# Substitutions in a minibinder against a RimI-like acetylase

A tyrosine, set in a loop just after a proline and a glycine, is the only aromatic residue at the site considered here. The target is a ribosomal protein S18 acetylase RimI-like enzyme from Actinomycetes, and its partner is a helical minibinder of 63 residues. All structures and binding effects described here are computed, not measured.

Target sequence: MTLSALMIRRAEPSDAGFLTEMLCAAVNWDDGRAALTRAQVLADPTLARYVSGWPRSGDLGVVGERGGPVGAAWLRLFTADEPGYGYVADDVPEVSVAVLPGWRGQGIGAELLSELFAIATDTRVSLSVERANRARELYRRLGFQTVAAGAQSDTMVKILR

Starting binder sequence: MSEEEYLEKALKEYKKAKKFFKKLLKEYKGDPEMSKKLKKSYELAVFKIMKKYDVRIQDLALN

This is the structural model for those sequences.
């Protein structure tokens, strides 16, 4: 049986709940850690700021669908006094991406990021990725380069054109 | 430095920050505007510790 084609659309204000779900999936990427609940993620300001108030000025997102939402990728600007883990500058939004567990391993994350970057008007985007996370190789293939390396994570930047 | 050494240093600084801000929040309990500013300052202090030692909130909160 042929799978439905992935449909990718712009994220809308009504997607805030799904983006929150995707944030939780991204935070809990490591099966070797105790998972944070949705309530714990939302109670922690350093995590909640990735989706709180969606959408706010400068936000951009896409949602992938196969009969229903299966993944998302989005951009958000931070500031030096309310930074994200991958913060580099006030005019460089941070990228987030996640795919529901049952849909991983099919290239959906790469398609979401490619579509997001095709519509983005920002000059650069950034992210933070732990080196043990296999997504790091995806980001490198998509043109992200490490600009700072810590004990266990990289801050990476991609120049959009 | 090893991941374990970075985590140990992060936990030490985190505990100091937590104690310091807990005392300040208690002192300003009747001042909502100052309490809000202190909570925001605490959040940034914790984030700077995480960035300095390259640890995540899960590493601090679960210890």

Each variant makes one substitution in the incumbent, the best binder so far.

## R56->F

R56->F is predicted to make the binder less sticky toward the target. Binder R56, in the loop between helices 2 and 3, lies against target Y85 and E130 and hydrogen-bonds to target S128. Phenylalanine offers bulk but neither charge nor a hydrogen-bond donor, which may explain the loss. The variant cannot be placed reliably on the target, and the starting design remains the incumbent.

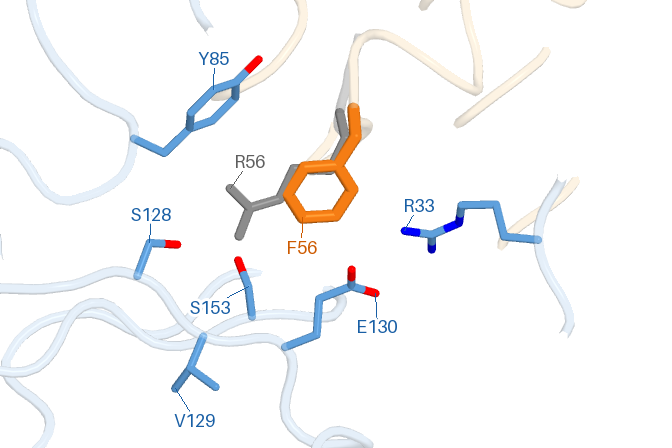
R56->F near target Y85, S128 and E130, with the old side chain gray, the new one orange and target residues blue. Each close-up shows one of several predicted models, with close polar atoms joined by dashes; only those that persist from model to model count as bonds in the text.

## R56->E

According to the prediction, the R56->E variant binds far worse than the incumbent. No dependable pose emerges, so the reason must be inferred. Glutamate would give up arginine's reach toward target Y85 and S128 and bring a negative charge near target E130. R56 stays.

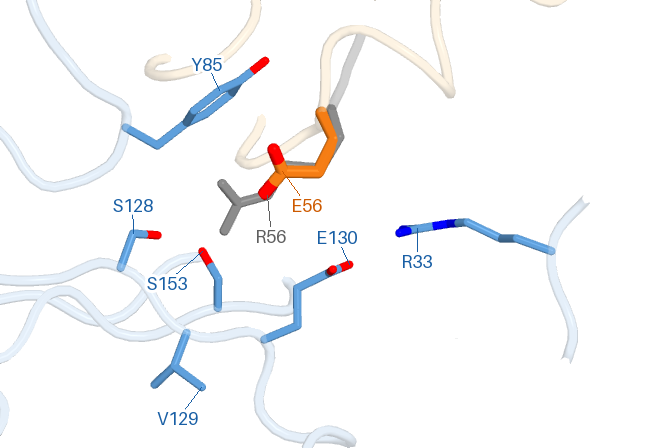
R56->E, with the variant laid onto the earlier pose, near target R33, Y85, S128 and E130.

## F47->L

In silico, F47->L should sharply lower affinity. Binder F47 projects from helix 2 onto target T46, P83, G84 and Y85, where a flat ring suits the proline and glycine surface. Leucine is hydrophobic too, but shorter and branched, and probably cannot span this patch. Its own contacts are uncertain, and F47 is retained.

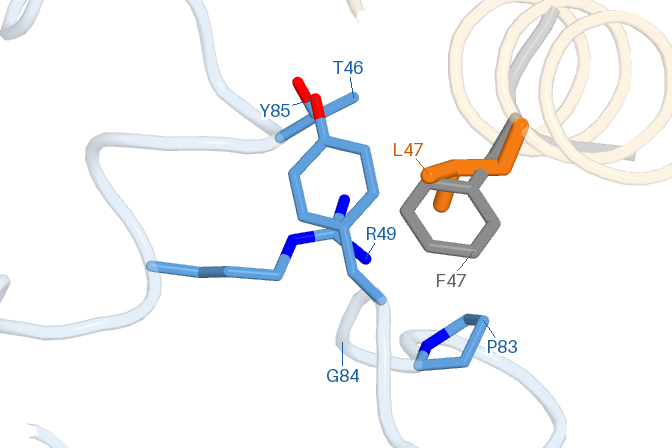
F47->L beside target T46, P83, G84 and Y85.

## V55->S

V55->S, compared with the incumbent, is predicted to reduce affinity. Binder V55 is a loop residue that only grazes target Y85 and Q152, and the variant has no trustworthy pose, so contacts do not explain the result. Valine may support the binder's own loop better than a small polar residue does. It is kept.

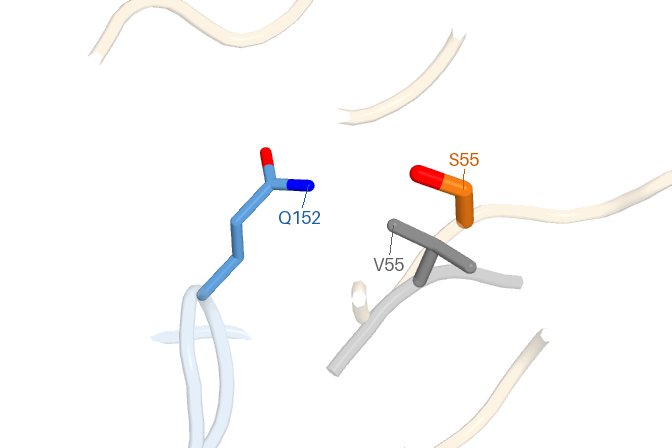
V55->S near target Q152.

## F47->M

Following F47->M, the modelled complex is about equally stable. Methionine covers the same target residues as the ring: T46, P83, G84 and Y85. Elsewhere, binder D54 gains packing against target Q152, while binder K51 loses its hydrogen bond to the backbone of target Y85. Set beside leucine, this suggests that the position needs hydrophobic reach more than aromaticity. With no clear gain, F47 stays.

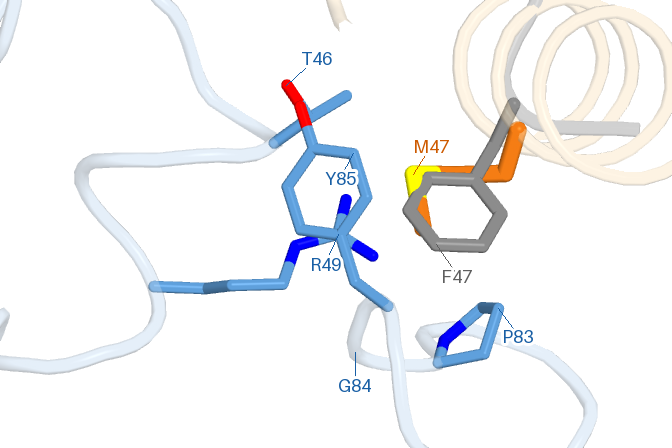
F47->M beside target T46, P83, G84 and Y85.

## R56->V

For the binder in complex with the target, R56->V is computed to be a strongly affinity-reducing change. The variant's placement is uncertain, but valine seems too short and nonpolar to replace arginine against target Y85, S128 and E130. Aromatic, acidic and small aliphatic replacements all fall short, pointing to a need for length combined with a positive, hydrogen-bonding tip. The incumbent stands.

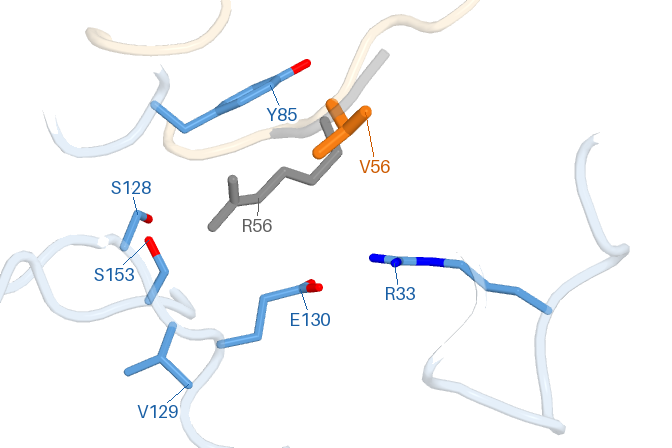
R56->V, with the variant laid onto the earlier pose, near target Y85, S128 and E130.

## V55->T

V55->T is expected to leave the binder less sticky. Threonine keeps valine's branched shape but exchanges a methyl for a hydroxyl. Again there is no reliable pose, and valine's faint contact with target Y85 and Q152 explains little. Since serine and threonine both lose, this loop position may prefer a nonpolar side chain. V55 remains.

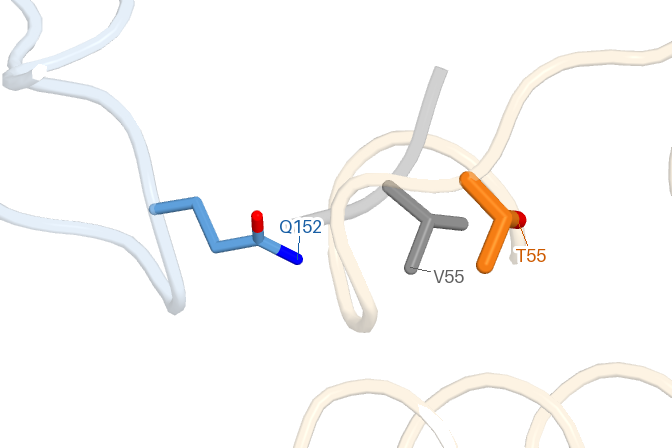
V55->T near target Q152.

## A61->I

By prediction, the A61->I variant binds better than the incumbent. Binder A61, in helix 3, makes no lasting target contact, whereas isoleucine reaches target L36. Binder D54 also gains packing against target Q152, and the backbone of binder I57 gains a hydrogen bond to target Y85. The larger side chain plausibly buries nonpolar surface that alanine leaves open. This variant becomes the incumbent.

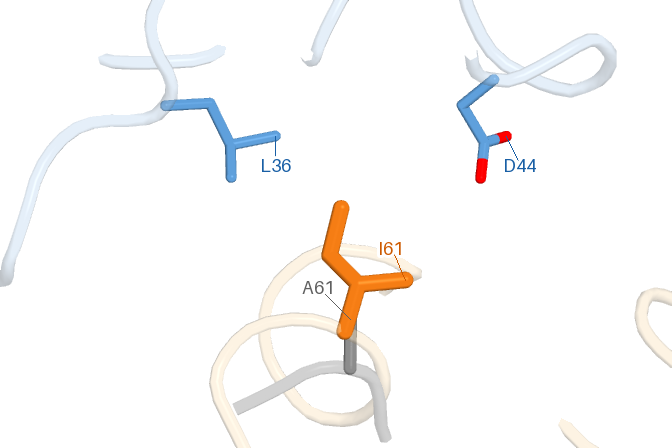
A61->I beside target L36 and D44.

## E43->S

In silico, E43->S should raise affinity. In the incumbent, binder E43 of helix 2 rests on target P45 and forms a salt bridge with target R49. Serine hydrogen-bonds to R49 instead. Binder Y42, V46 and I61 gain contacts with target P45, T46 and Q40, respectively. Meanwhile, binder E3 and Y6 leave target Q152 and A151, and binder K40 loses its salt bridge to target E82.

The smaller residue may let helix 2 settle more snugly, with the new packing outweighing the lost charge pairs. The incumbent now carries E43->S + A61->I.

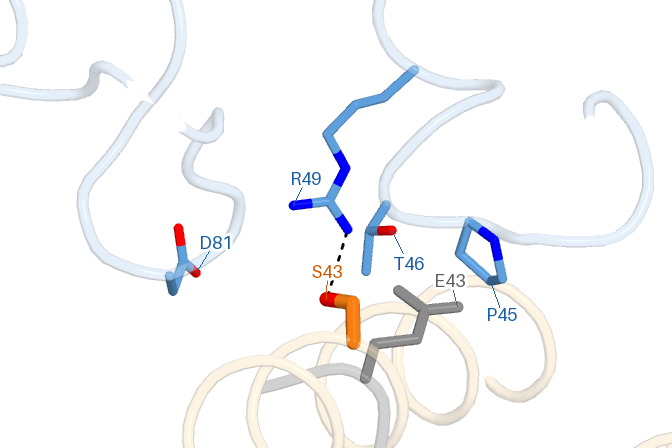
E43->S beside target P45, T46, R49 and D81.

## E3->Y

Relative to the incumbent, E3->Y is predicted to reduce affinity greatly. Binder E3, in helix 1, now has no persistent target contact, while tyrosine lies against target Q152. Binder Y6 and D54 gain packing with target A151 and G150, and binder K51 hydrogen-bonds to the backbone of target Y85. However, binder Y42 loses target P45, and binder V46 and F47 lose target T46. The new contacts appear to cost more valuable packing along helix 2, and the substitution is dropped.

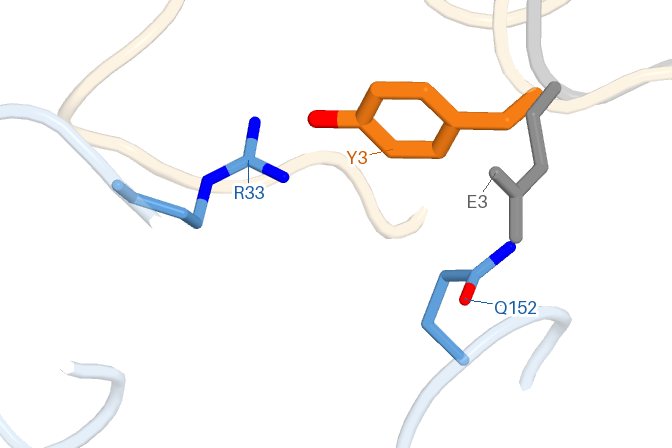
E3->Y, with the old binder laid onto the new pose, near target R33 and Q152.

## K39->R

After K39->R, the complex is predicted to be about as stable as before. Binder K39, in helix 2, only brushes target P45 and R49, and arginine finds no steady partner. Exchanging one long cation for another apparently gives this surface nothing new. The incumbent is unchanged.

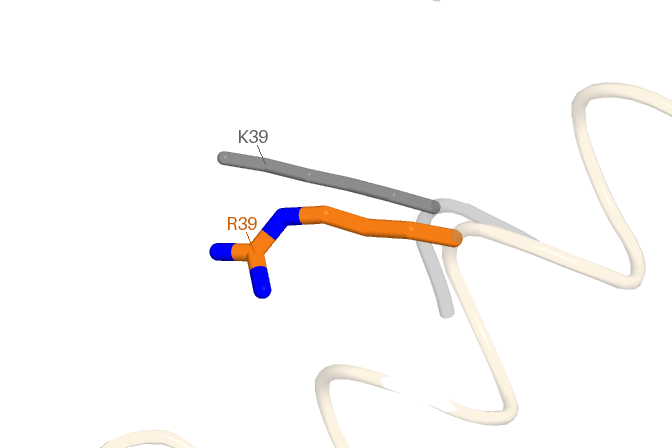
K39->R, with no target residue close enough to be drawn.

## I57->W

In the modelled complex, I57->W is a strongly affinity-reducing change. Binder I57, in helix 3, fits against target D44, L47 and Y85. Tryptophan instead meets target A43, D44 and P45, and the pose shifts. Binder Y6, M50 and K51 gain contacts, but binder Y42 and V46 come off target P45 and T46, and binder S43 loses its hydrogen bond to target R49. The indole is probably too large for the space that isoleucine fills. I57 is kept.

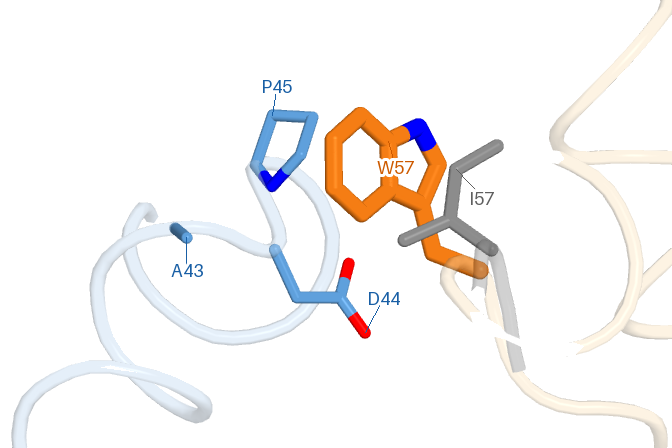
I57->W, with the old binder laid onto the new pose, beside target A43, D44 and P45.

## K39->I

K39->I is predicted to render the binder far stickier. Where lysine merely skims target P45 and R49, isoleucine packs against P45. A proline ring is a good partner for a compact hydrophobic side chain, and removing a positive charge near target R49 may also help. Both readings fit the neutral result with arginine, which keeps the charge and adds no packing. K39->I joins the incumbent.

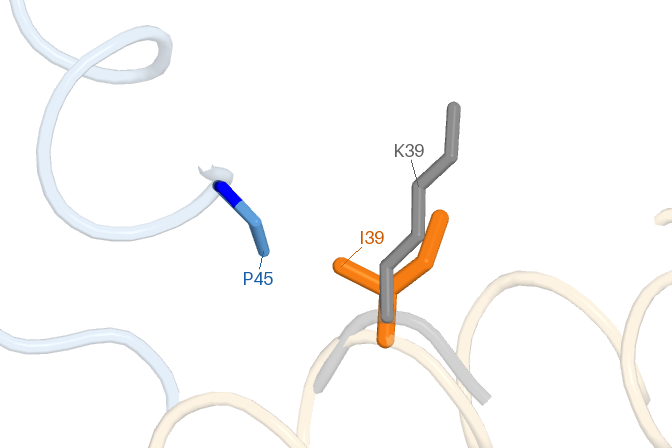
K39->I beside target P45.

## M50->L

According to the prediction, the M50->L variant binds about as well as the incumbent. Methionine and leucine both lie against target Y85 from helix 2. Unlike binder position 47, this position has no broad patch to span, which may be why leucine suffices. M50 is retained.

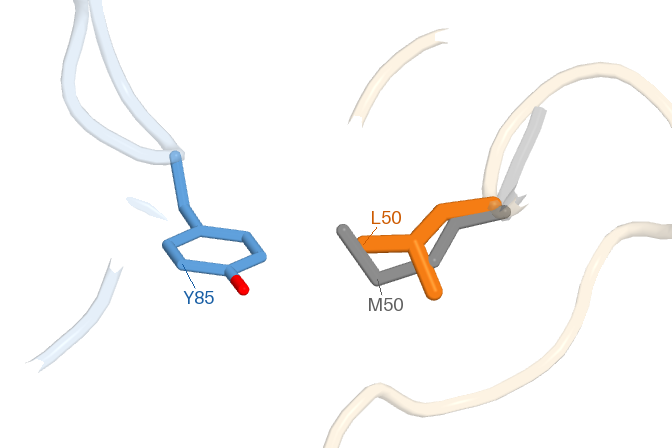
M50->L beside target Y85.

## I61->A

In silico, the reversion I61->A should lower affinity substantially. Binder I61 by now contacts target L36, Q40 and D44, while alanine scarcely reaches L36 and Q40. Binder R56 also parts from target R33, losing both packing and a close approach of like charges. Together with the earlier gain from isoleucine, this suggests that hydrophobic bulk here anchors helix 3. I61 stays.

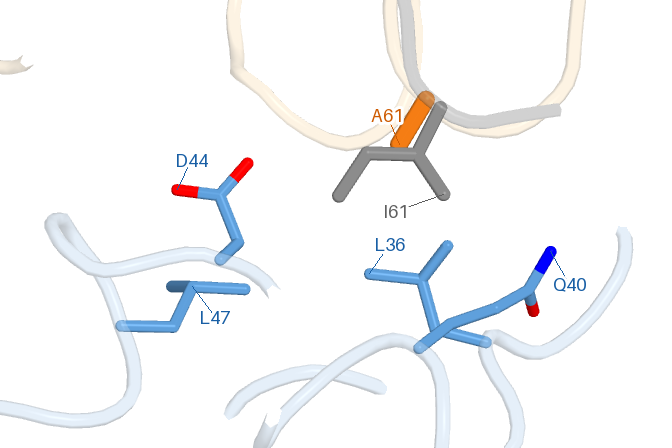
I61->A beside target L36, Q40, D44 and L47.

## E3->Y in the presence of I39

E3->Y, compared with the present incumbent, is predicted to roughly preserve affinity. Tyrosine again reaches target Q152, where glutamate has no steady contact. Binder Q58 gains a hydrogen bond to target E130, and binder I57 loses contact with target D44, but this time helix 2 keeps its packing. The two backgrounds differ only by K39->I, so isoleucine may hold that helix in place. The tyrosine brings no clear benefit and is not adopted.

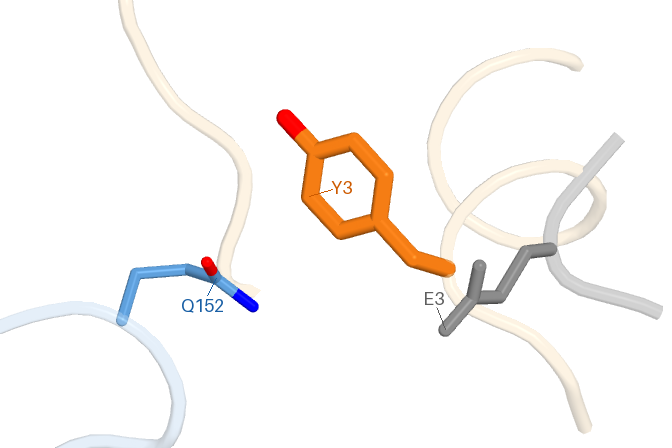
E3->Y near target Q152.

## K39->I + E43->S + A61->I

The best design overall carries K39->I + E43->S + A61->I. It is predicted to bind far better than the starting design, and its interface is modelled with confidence.

Final binder sequence: MSEEEYLEKALKEYKKAKKFFKKLLKEYKGDPEMSKKLIKSYSLAVFKIMKKYDVRIQDLILN

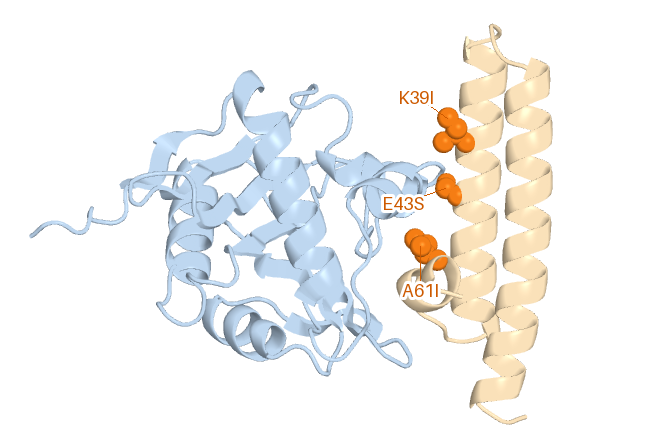
The whole final complex, with the target pale blue, the binder pale orange and the side chains that differ from the start as orange spheres.

## What this target wants from a binder

The predictions favor close, largely nonpolar packing of binder helix 2 against target P45, T46 and the loop bearing Y85. Binder position 39 does best with isoleucine, and position 43 with a small serine that hydrogen-bonds to target R49. Position 47 needs the reach of phenylalanine or methionine, while position 50 accepts methionine or leucine.

In the binder's loop, the predictions favor valine at 55 and arginine at 56, which in the final complex forms a salt bridge with target E130. In helix 3, they favor isoleucine at both 57 and 61, against target L47 and L36, respectively. Salt bridges from binder K40 and D59 to target D81 and R33 also appear in the final model, though no variant tests them.

The changes to avoid in the binder are leucine at 47, serine or threonine at 55, loss of the arginine at 56, tryptophan at 57 and alanine at 61. A new contact elsewhere is predicted to be a poor trade if it loosens helix 2 from target P45 and T46.